# Side-chain variants of a minibinder against phosphopantetheine adenylyltransferase

The target was phosphopantetheine adenylyltransferase from Desulforudis audaxviator, an enzyme of coenzyme A biosynthesis. Its binding site combined a helical surface, where hydrophobic and charged residues lay side by side, with nearby loops that were mostly polar.

Target sequence: MKIAVYPGSFDPITNGHLDVIQRAAQVFDQVVVAVAHSSTKEPLFSIEERLDMLRVVLQKLPNVRVDAYRGLTVRYAREQGARALIRGLRAVSDFEYEFTMALTNKKLAPEIETVFLMTEAKYSFISSGSVKEVARYGGCLEDMVPVPVERILRDKFGMRGEG

Starting binder, 90 residues: MSLLEVVLKLLEAIKKKFEDNEDIQSATSKLIDFGKQHPKVIIPALRVAVSLVSDKDIADKVRPGLNYYDAGDIPSAIKEFEKALEELRQ

Co-folded model of the target and the binder:
């Protein structure tokens, strides 16, 4: 059984993330989309809000499950029996970081490979950060996020925009 | 200090601060070795270390140096990294 873990903040999930998940689900027997708890960032959505969004968006992918974890990603992946960590690769500026992280993770867990999936060109500039900025200023979210996420983002900032 | 020297010392300080965490010890030790063997990845190594320890205080202390580095202002990056090093050793 070939299990892969796709870790991230998913705050929120974007169409770039969904593209990677869908392609990974074609390759691996099971994909675990794993929301990382972060002590270094202030997320827009709570862990439960992010998990709920992921469950709605990913419900039609029978070999994808959703989870949350704390601590080292490679330790979580090992606990899941994973053979691969999936990373989406975008702009060139991320490469040295991702390469160094992959080498470090390989030394910590030799049985786990880091597998990079290049995001499609149309998603290469979409990030959770850019999505949040567009939503904050009332911009068009079309084609940036799944439709359920678009509604959730509008509700989040619409309620805040009244203050 | 040179950029390489101060960042290696930062990695050692981070390692020492987490001496009770076996995984962090192993990861930071490997990142220090990588940086010594391949000096041009020393900043990526620092970024990985900061990500792995997942500690807001450390991330906040290191961020100004990383911001100056990204802007190409190496002297200011070194000064901020020296400040971070001093604060971590307290």
């Amino acid at each position: 059984m070939k299990i892969a873990v796709y870790p991230g903040s998913f705050d929120p999930i974007t169409n770039g993330h969904l593209d990677v998940i869908q392609r990974a689900a074609q390759v691996f027997d099971q994909v675990v989309v794993a929301v990382a708890h972060s002590s270094t960032k202030e997320p827009l959505f709570s862990i439960e809000e992010r998990l709920d969004m992921l469950r709605v968006v990913l419900q039609k992918l029978p070999n994808v499950r959703v989870d949350a974890y704390r601590g080292l990603t490679v330790r979580y992946a090992r606990e899941q029996g994973a053979r691969a960590l999936i990373r989406g690769l975008r702009a060139v500026s991320d490469f040295e970081y991702e390469f160094t992280m992959a080498l470090t993770n390989k030394k910590l867990a030799p049985e786990i490979e880091t597998v990079f999936l290049m995001t499609e060109a149309k998603y290469s500039f979409i990030s959770s950060g850019s999505v949040k900025e567009v939503a904050r200023y009332g911009g068009c979210l079309e084609d940036m996020v799944p439709v359920p996420v678009e509604r959730i983002l509008r509700d989040k900032f619409g309620m805040r925009g009244e203050g | 200090m040179s950029l390489l020297e101060v960042v290696l010392k930062l990695l050692e300080a981070i390692k020492k601060k987490f001496e009770d965490n076996e995984d962090i010890q192993s990861a930071t030790s490997k990142l220090i070795d990588f940086g010594k063997q391949h000096p041009k990845v020393i900043i990526p190594a620092l970024r990985v270390a900061v990500s792995l320890v997942s500690d807001k205080d450390i991330a906040d202390k290191v961020r100004p140096g990383l911001n100056y580095y990204d802007a190409g202002d190496i002297p200011s990056a070194i000064k901020e990294f020296e400040k971070a090093l001093e604060e971590l050793r307290q």

All structures and outcomes described here were computed, and none was measured in the laboratory.

The binder's second helix lay against target Leu72, Arg75, Leu103, Lys107 and Leu108, while its third covered target Glu96, Tyr97, Thr100 and Met101. The following loop and fourth helix reached target Ser39 and Thr40. Each variant was compared with the parent sequence, meaning the best design up to that point.

## Tyrosine in place of Phe34

Tyrosine in place of Phe34, in the binder's second helix, was predicted to be severely damaging. Phenylalanine had rested against target Leu103 and Lys107, whereas the variant could not be placed reliably. The added hydroxyl may have lacked either room or a hydrogen-bonding partner.

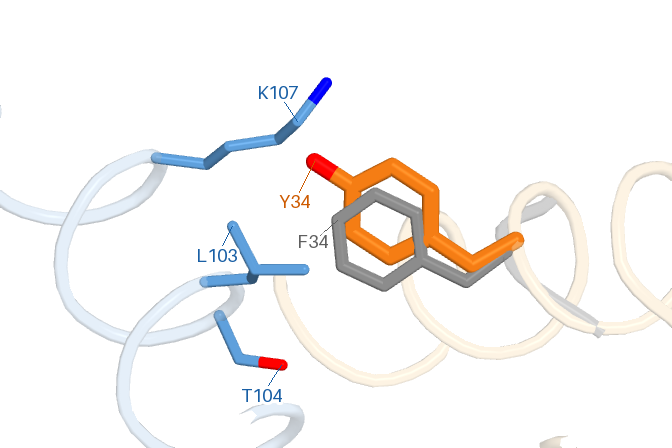
Tyrosine (orange) in place of Phe34 (gray), overlaid on the parent's pose, with target Leu103, Thr104 and Lys107 in blue. Dashes in these pictures mark polar contacts in a single prediction; a bond that most other predictions lack is treated as absent in the text.

## Phenylalanine in place of Val48

Predicted affinity decreased sharply with phenylalanine in place of Val48. This third-helix valine had nestled among target Tyr97, Thr100 and Met101. No dependable complex emerged for the variant, suggesting that a space suited to a small branched side chain could not hold a ring.

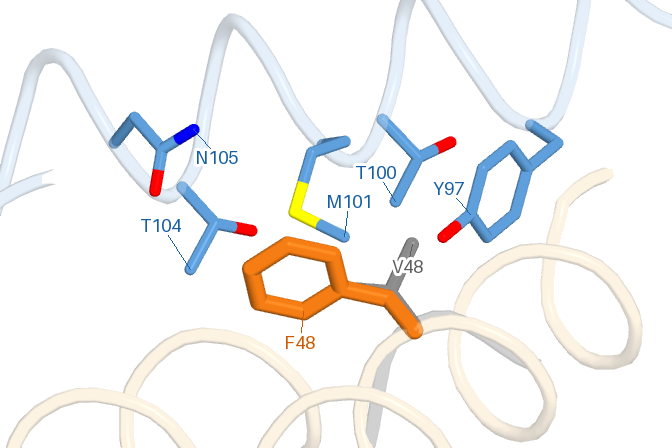
Phenylalanine in place of Val48, overlaid on the parent's pose near target Tyr97, Thr100 and Met101.

## Asparagine in place of Asp23

Asparagine in place of Asp23, in the second helix, was predicted to be highly damaging. Aspartate had touched target Leu72 and formed a salt bridge with target Arg75, but the variant's position was uncertain. Since asparagine has a similar shape, the missing charge was the likeliest cause.

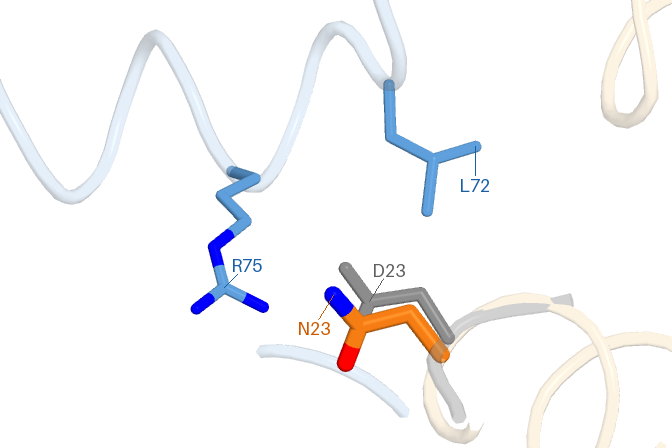
Asparagine in place of Asp23, superimposed on the parent's pose beside target Leu72 and Arg75.

## Histidine in place of Lys56

With histidine in place of Lys56, predicted affinity decreased greatly. The fourth-helix lysine had leaned on target Thr40, and the variant gave no convincing binding arrangement. A rigid ring may fit beside this target loop less easily than a flexible chain.

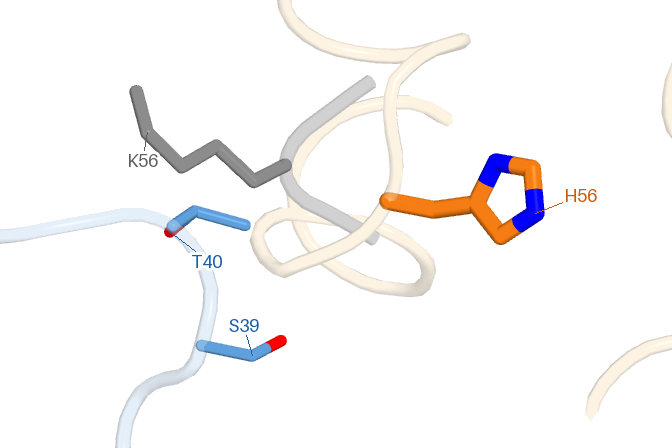
Histidine in place of Lys56, overlaid on the parent's pose near target Ser39 and Thr40.

## Glutamate in place of Arg47

Glutamate in place of Arg47 was predicted to be very damaging. Arginine had extended from the third helix to lie against target Tyr97; without it, the binder's placement became doubtful. Shorter and negatively charged, glutamate was probably a poorer partner for the aromatic ring.

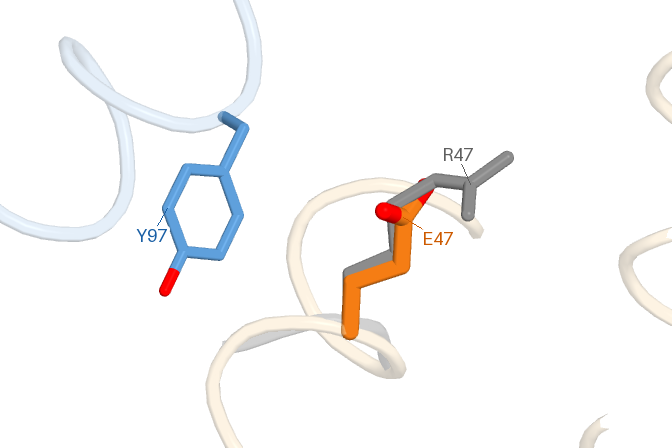
Glutamate in place of Arg47, superimposed on the parent's pose beside target Tyr97.

## Histidine in place of Leu31

Histidine in place of Leu31 brought a large decrease in predicted affinity. The second-helix leucine had only grazed target Thr100 and Thr104, so its contacts hardly explained why no reliable complex remained. It may instead have supported the packing of the binder's own helices.

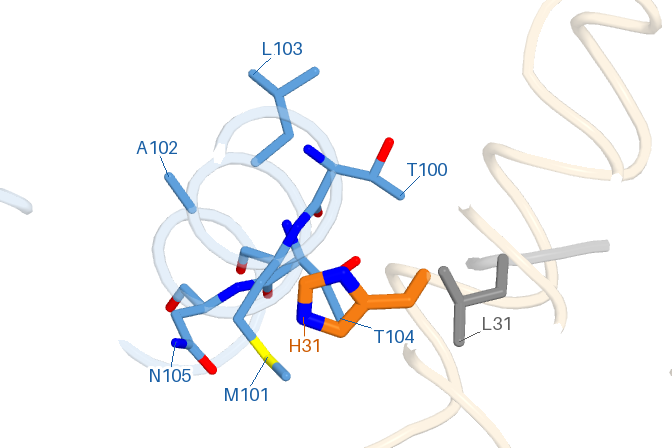
Histidine in place of Leu31, overlaid on the parent's pose along the target helix from Thr100 to Asn105.

## Glycine in place of Lys56

Glycine in place of Lys56 was predicted to be tolerated, with essentially no change, and the parent sequence was kept. Lysine's packing against target Thr40 gave way to faint contact with Ser39 and Thr40, while binder Asp23 gained contact with target Leu108. The lysine thus seemed dispensable, implying that histidine had introduced a problem of its own.

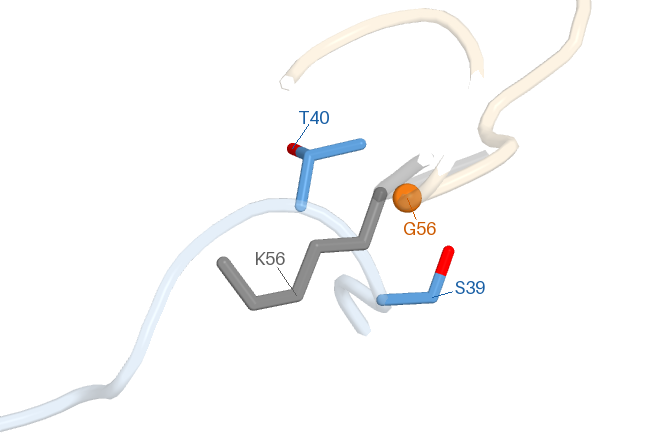
Glycine in place of Lys56, beside target Ser39 and Thr40.

## Tyrosine in place of Asp23

Predicted affinity decreased steeply with tyrosine in place of Asp23. The variant had no trustworthy bound position. Like asparagine, tyrosine could not preserve the salt bridge to target Arg75, and its bulk near target Leu72 may have added to the cost.

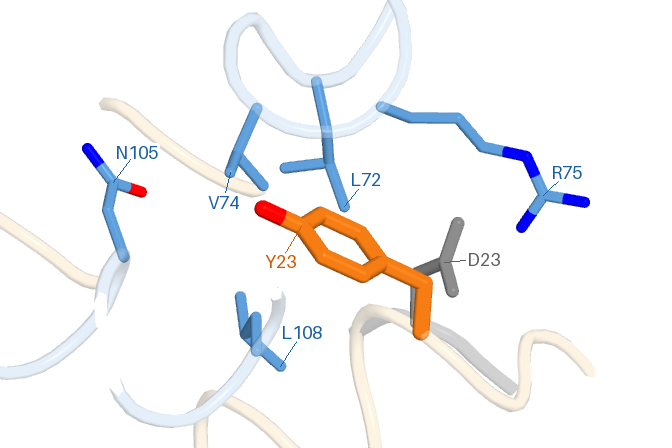
Tyrosine in place of Asp23, overlaid on the parent's pose near target Leu72, Arg75 and Leu108.

## Glutamine in place of Leu31

Glutamine in place of Leu31 was predicted to be strongly damaging. Despite leucine's marginal contact with target Thr100 and Thr104, the complex again became uncertain. Similar results from two differently shaped polar residues suggested a need for hydrophobic character here.

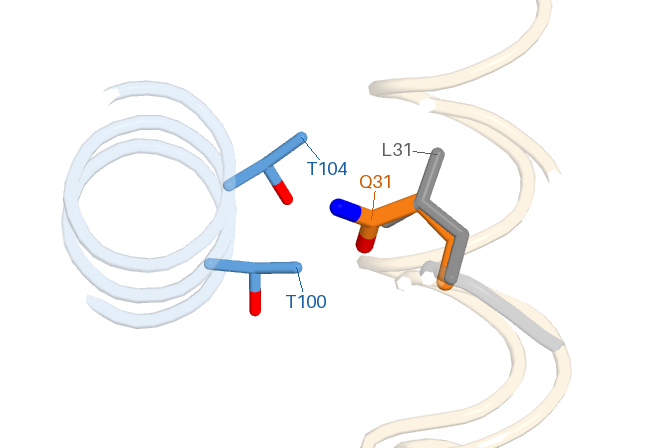
Glutamine in place of Leu31, superimposed on the parent's pose near target Thr100 and Thr104.

## Aspartate in place of Ser54

Aspartate in place of Ser54 was predicted to be highly advantageous, and this variant became the parent sequence. Serine, in the loop after the third helix, had already hydrogen-bonded to target Ser39. Aspartate bonded to that residue too, including its backbone, and packed against target Ser38 and Ser39.

A carboxylate readily accepts hydrogen bonds from backbone amides and hydroxyls, which may explain its fit to this polar loop. Elsewhere, binder Phe34 gained contact with target Phe99 and Thr100, while binder Lys56 lost its packing against target Thr40.

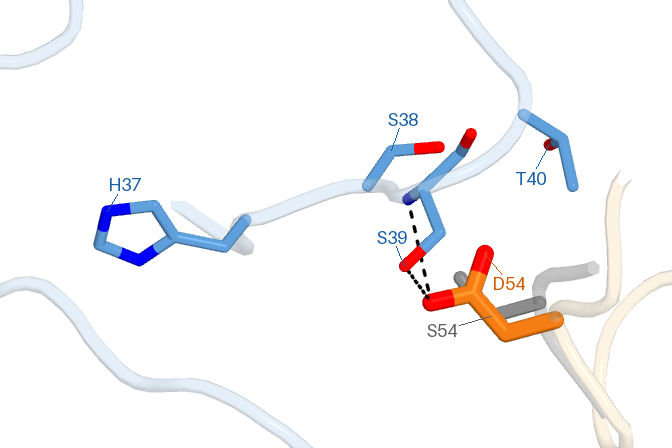
Aspartate in place of Ser54, with target His37, Ser38, Ser39 and Thr40.

## Tryptophan in place of Val48

Tryptophan in place of Val48 was predicted to be severely damaging. Valine had fitted against target Tyr97, Thr100 and Met101, but no credible complex was obtained with the larger residue, even with binder Asp54 present. As with phenylalanine, crowding was the probable reason.

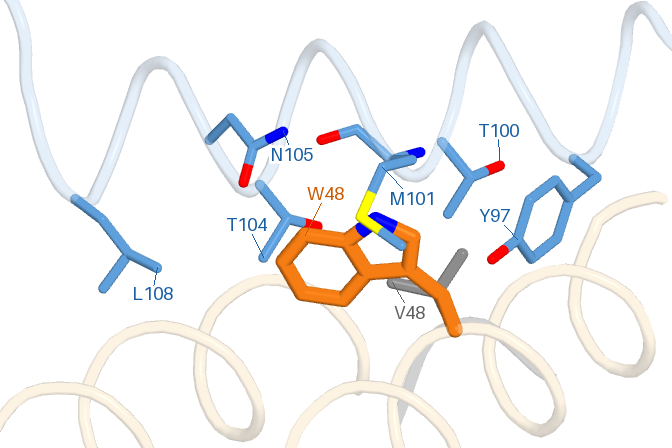
Tryptophan in place of Val48, overlaid on the parent's pose near target Tyr97, Thr100, Met101 and Thr104.

## Methionine in place of Val41

Predicted affinity increased with methionine in place of Val41, and the mutation was carried forward alongside Asp54. From the loop before the third helix, valine had scarcely reached target Glu96, whereas methionine packed against it. The longer, flexible chain plausibly closed a gap beside the glutamate's carbon atoms.

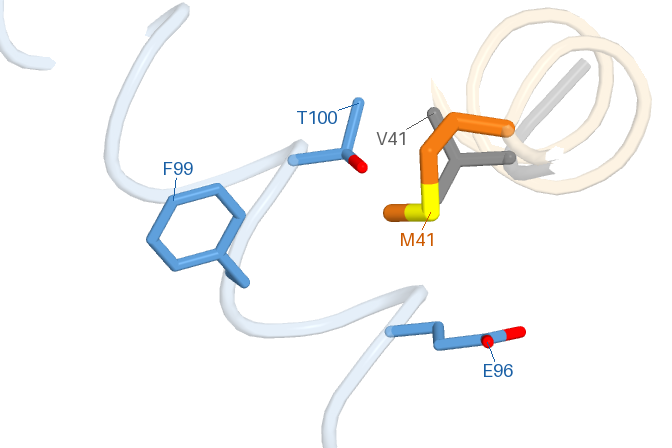
Methionine in place of Val41, with target Glu96, Phe99 and Thr100.

## Glutamine in place of Phe34

Glutamine in place of Phe34 was predicted to be damaging. The ring had covered target Phe99, Thr100 and Leu103, while glutamine merely brushed Thr100 and Leu103. Binder Lys30 gained contact with target Leu103 and Thr104, but this apparently did not make up for the lost hydrophobic surface.

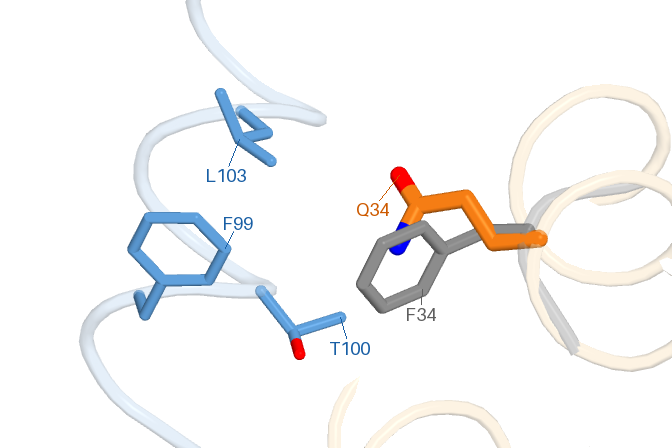
Glutamine in place of Phe34, with target Phe99, Thr100 and Leu103.

## Valine in place of Ala59

Valine in place of Ala59 left predicted affinity about the same and was not retained. Both residues met target Thr40 from the fourth helix, and in the variant binder Val48 also reached target Thr104. There seemed to be room for a little more bulk, but no reward for it.

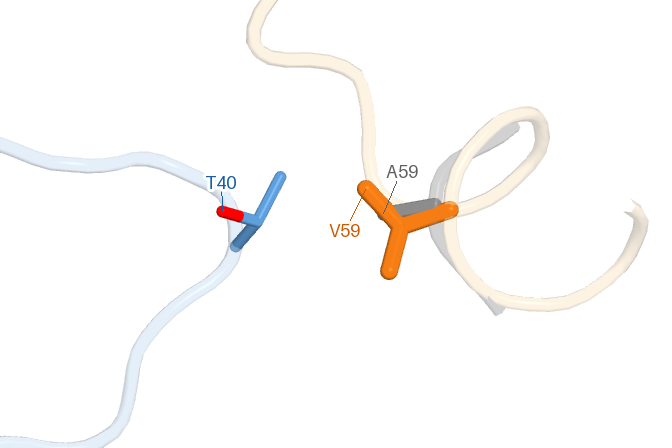
Valine in place of Ala59, beside target Thr40.

## Arginine in place of Met41

With arginine in place of Met41, predicted affinity decreased. Despite the opposite charges, arginine formed no salt bridge with target Glu96 and only skimmed it, so losing methionine's packing probably mattered. Binder Asp54 also exchanged a hydrogen bond to target Ser39 for one to Ser38.

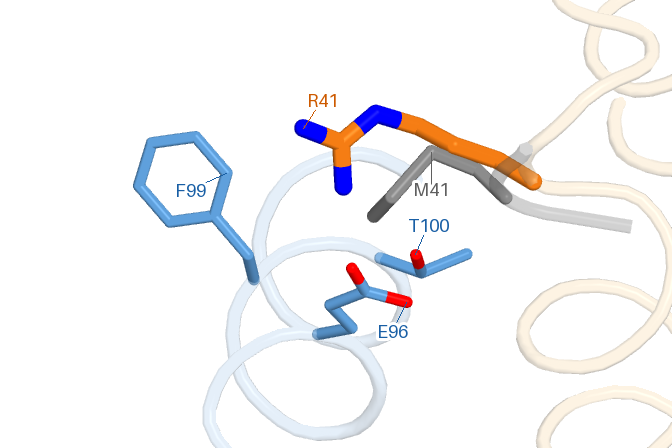
Arginine in place of Met41, with target Glu96, Phe99 and Thr100.

## Glutamate in place of Ala27

Glutamate in place of Ala27 was predicted to be very damaging. The second-helix alanine had sat against target Leu108, and the variant could not be positioned with confidence. A larger, charged side chain was presumably hard to accommodate against that hydrophobic residue.

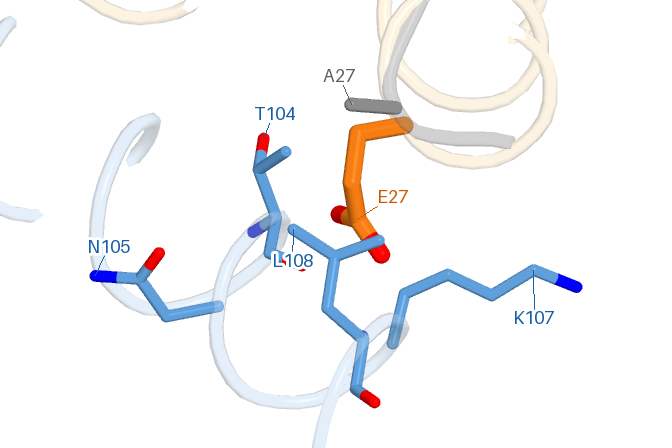
Glutamate in place of Ala27, overlaid on the parent's pose near target Thr104, Lys107 and Leu108.

## Methionine in place of Ile24

Predicted affinity decreased with methionine in place of Ile24. Methionine packed against target Leu72, which isoleucine had hardly touched. Binder Lys30 also gained contact with target Leu108, and binder Asp54 a hydrogen bond to target Ser38. These gains did not explain the result; isoleucine may have seated the second helix better within the binder.

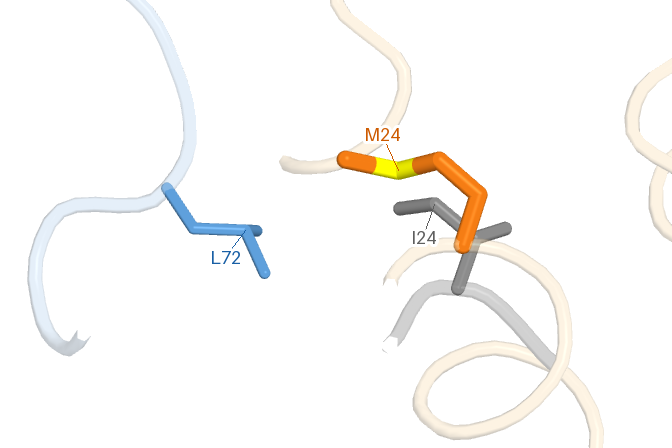
Methionine in place of Ile24, beside target Leu72.

## Phenylalanine in place of Lys30

Phenylalanine in place of Lys30 was predicted to be advantageous and joined the parent sequence. The second-helix lysine had lain against target Lys107. Phenylalanine kept that contact and extended over target Leu103 and Thr104, while binder Val48 also gained contact with Thr104. The ring probably buried more nonpolar surface, and the mutation may have relieved repulsion between the lysines.

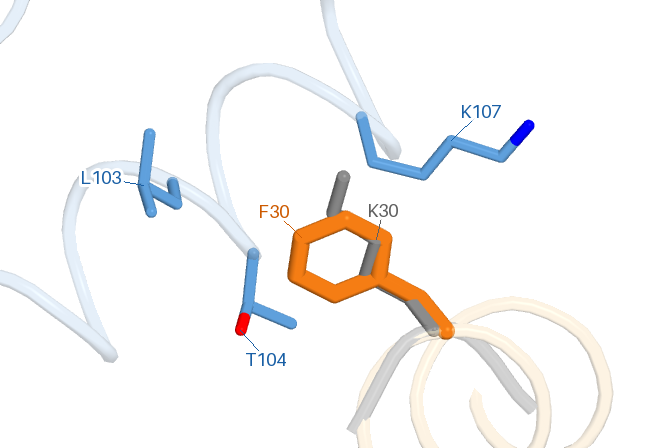
Phenylalanine in place of Lys30, with target Leu103, Thr104 and Lys107.

## The design with Phe30, Met41 and Asp54

The best design overall carried phenylalanine in place of Lys30, methionine in place of Val41 and aspartate in place of Ser54. Its predicted affinity was far higher than that of the starting binder, and its interface was modelled with confidence.

Final sequence: MSLLEVVLKLLEAIKKKFEDNEDIQSATSFLIDFGKQHPKMIIPALRVAVSLVDDKDIADKVRPGLNYYDAGDIPSAIKEFEKALEELRQ

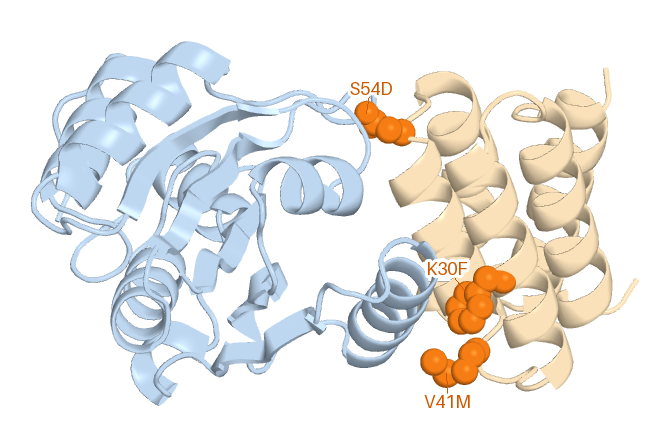
The whole final complex, with the target in pale blue, the binder in pale orange and the mutated side chains Phe30, Met41 and Asp54 as orange spheres.

## What this target wants from a binder

Along the site's main helix, the predictions favored hydrophobic side chains matched to the available space. Small residues suited the close approaches, with binder Val48 among target Tyr97, Thr100, Met101 and Thr104, and binder Ala27 against target Leu108. Phenylalanines at binder positions 30 and 34 covered the surface around target Leu103, and methionine at 41 reached target Glu96. Binder Leu31 and Ile24 were preferred to their replacements despite little direct contact.

For polar contacts, the predictions favored aspartate at binder position 23, paired with target Arg75, and at 54, hydrogen-bonded to target Ser39. They also preferred arginine to glutamate at 47, against target Tyr97. Binder Pro44, Ser51 and Leu52 contributed to the interface but were never varied, while glycine at 56 and valine at 59 made little difference.

The predictions argued against aromatic bulk at binder position 48, removing the charge at 23, glutamate at 27, polar groups at 31 or 34, arginine at 41 and histidine at 56. Added contact alone was an unreliable guide, as methionine at 24 showed. The favored mutations extended existing contacts with suitable chemistry: hydrogen-bond acceptors for the target's serine-bearing loop and nonpolar surface for its helix.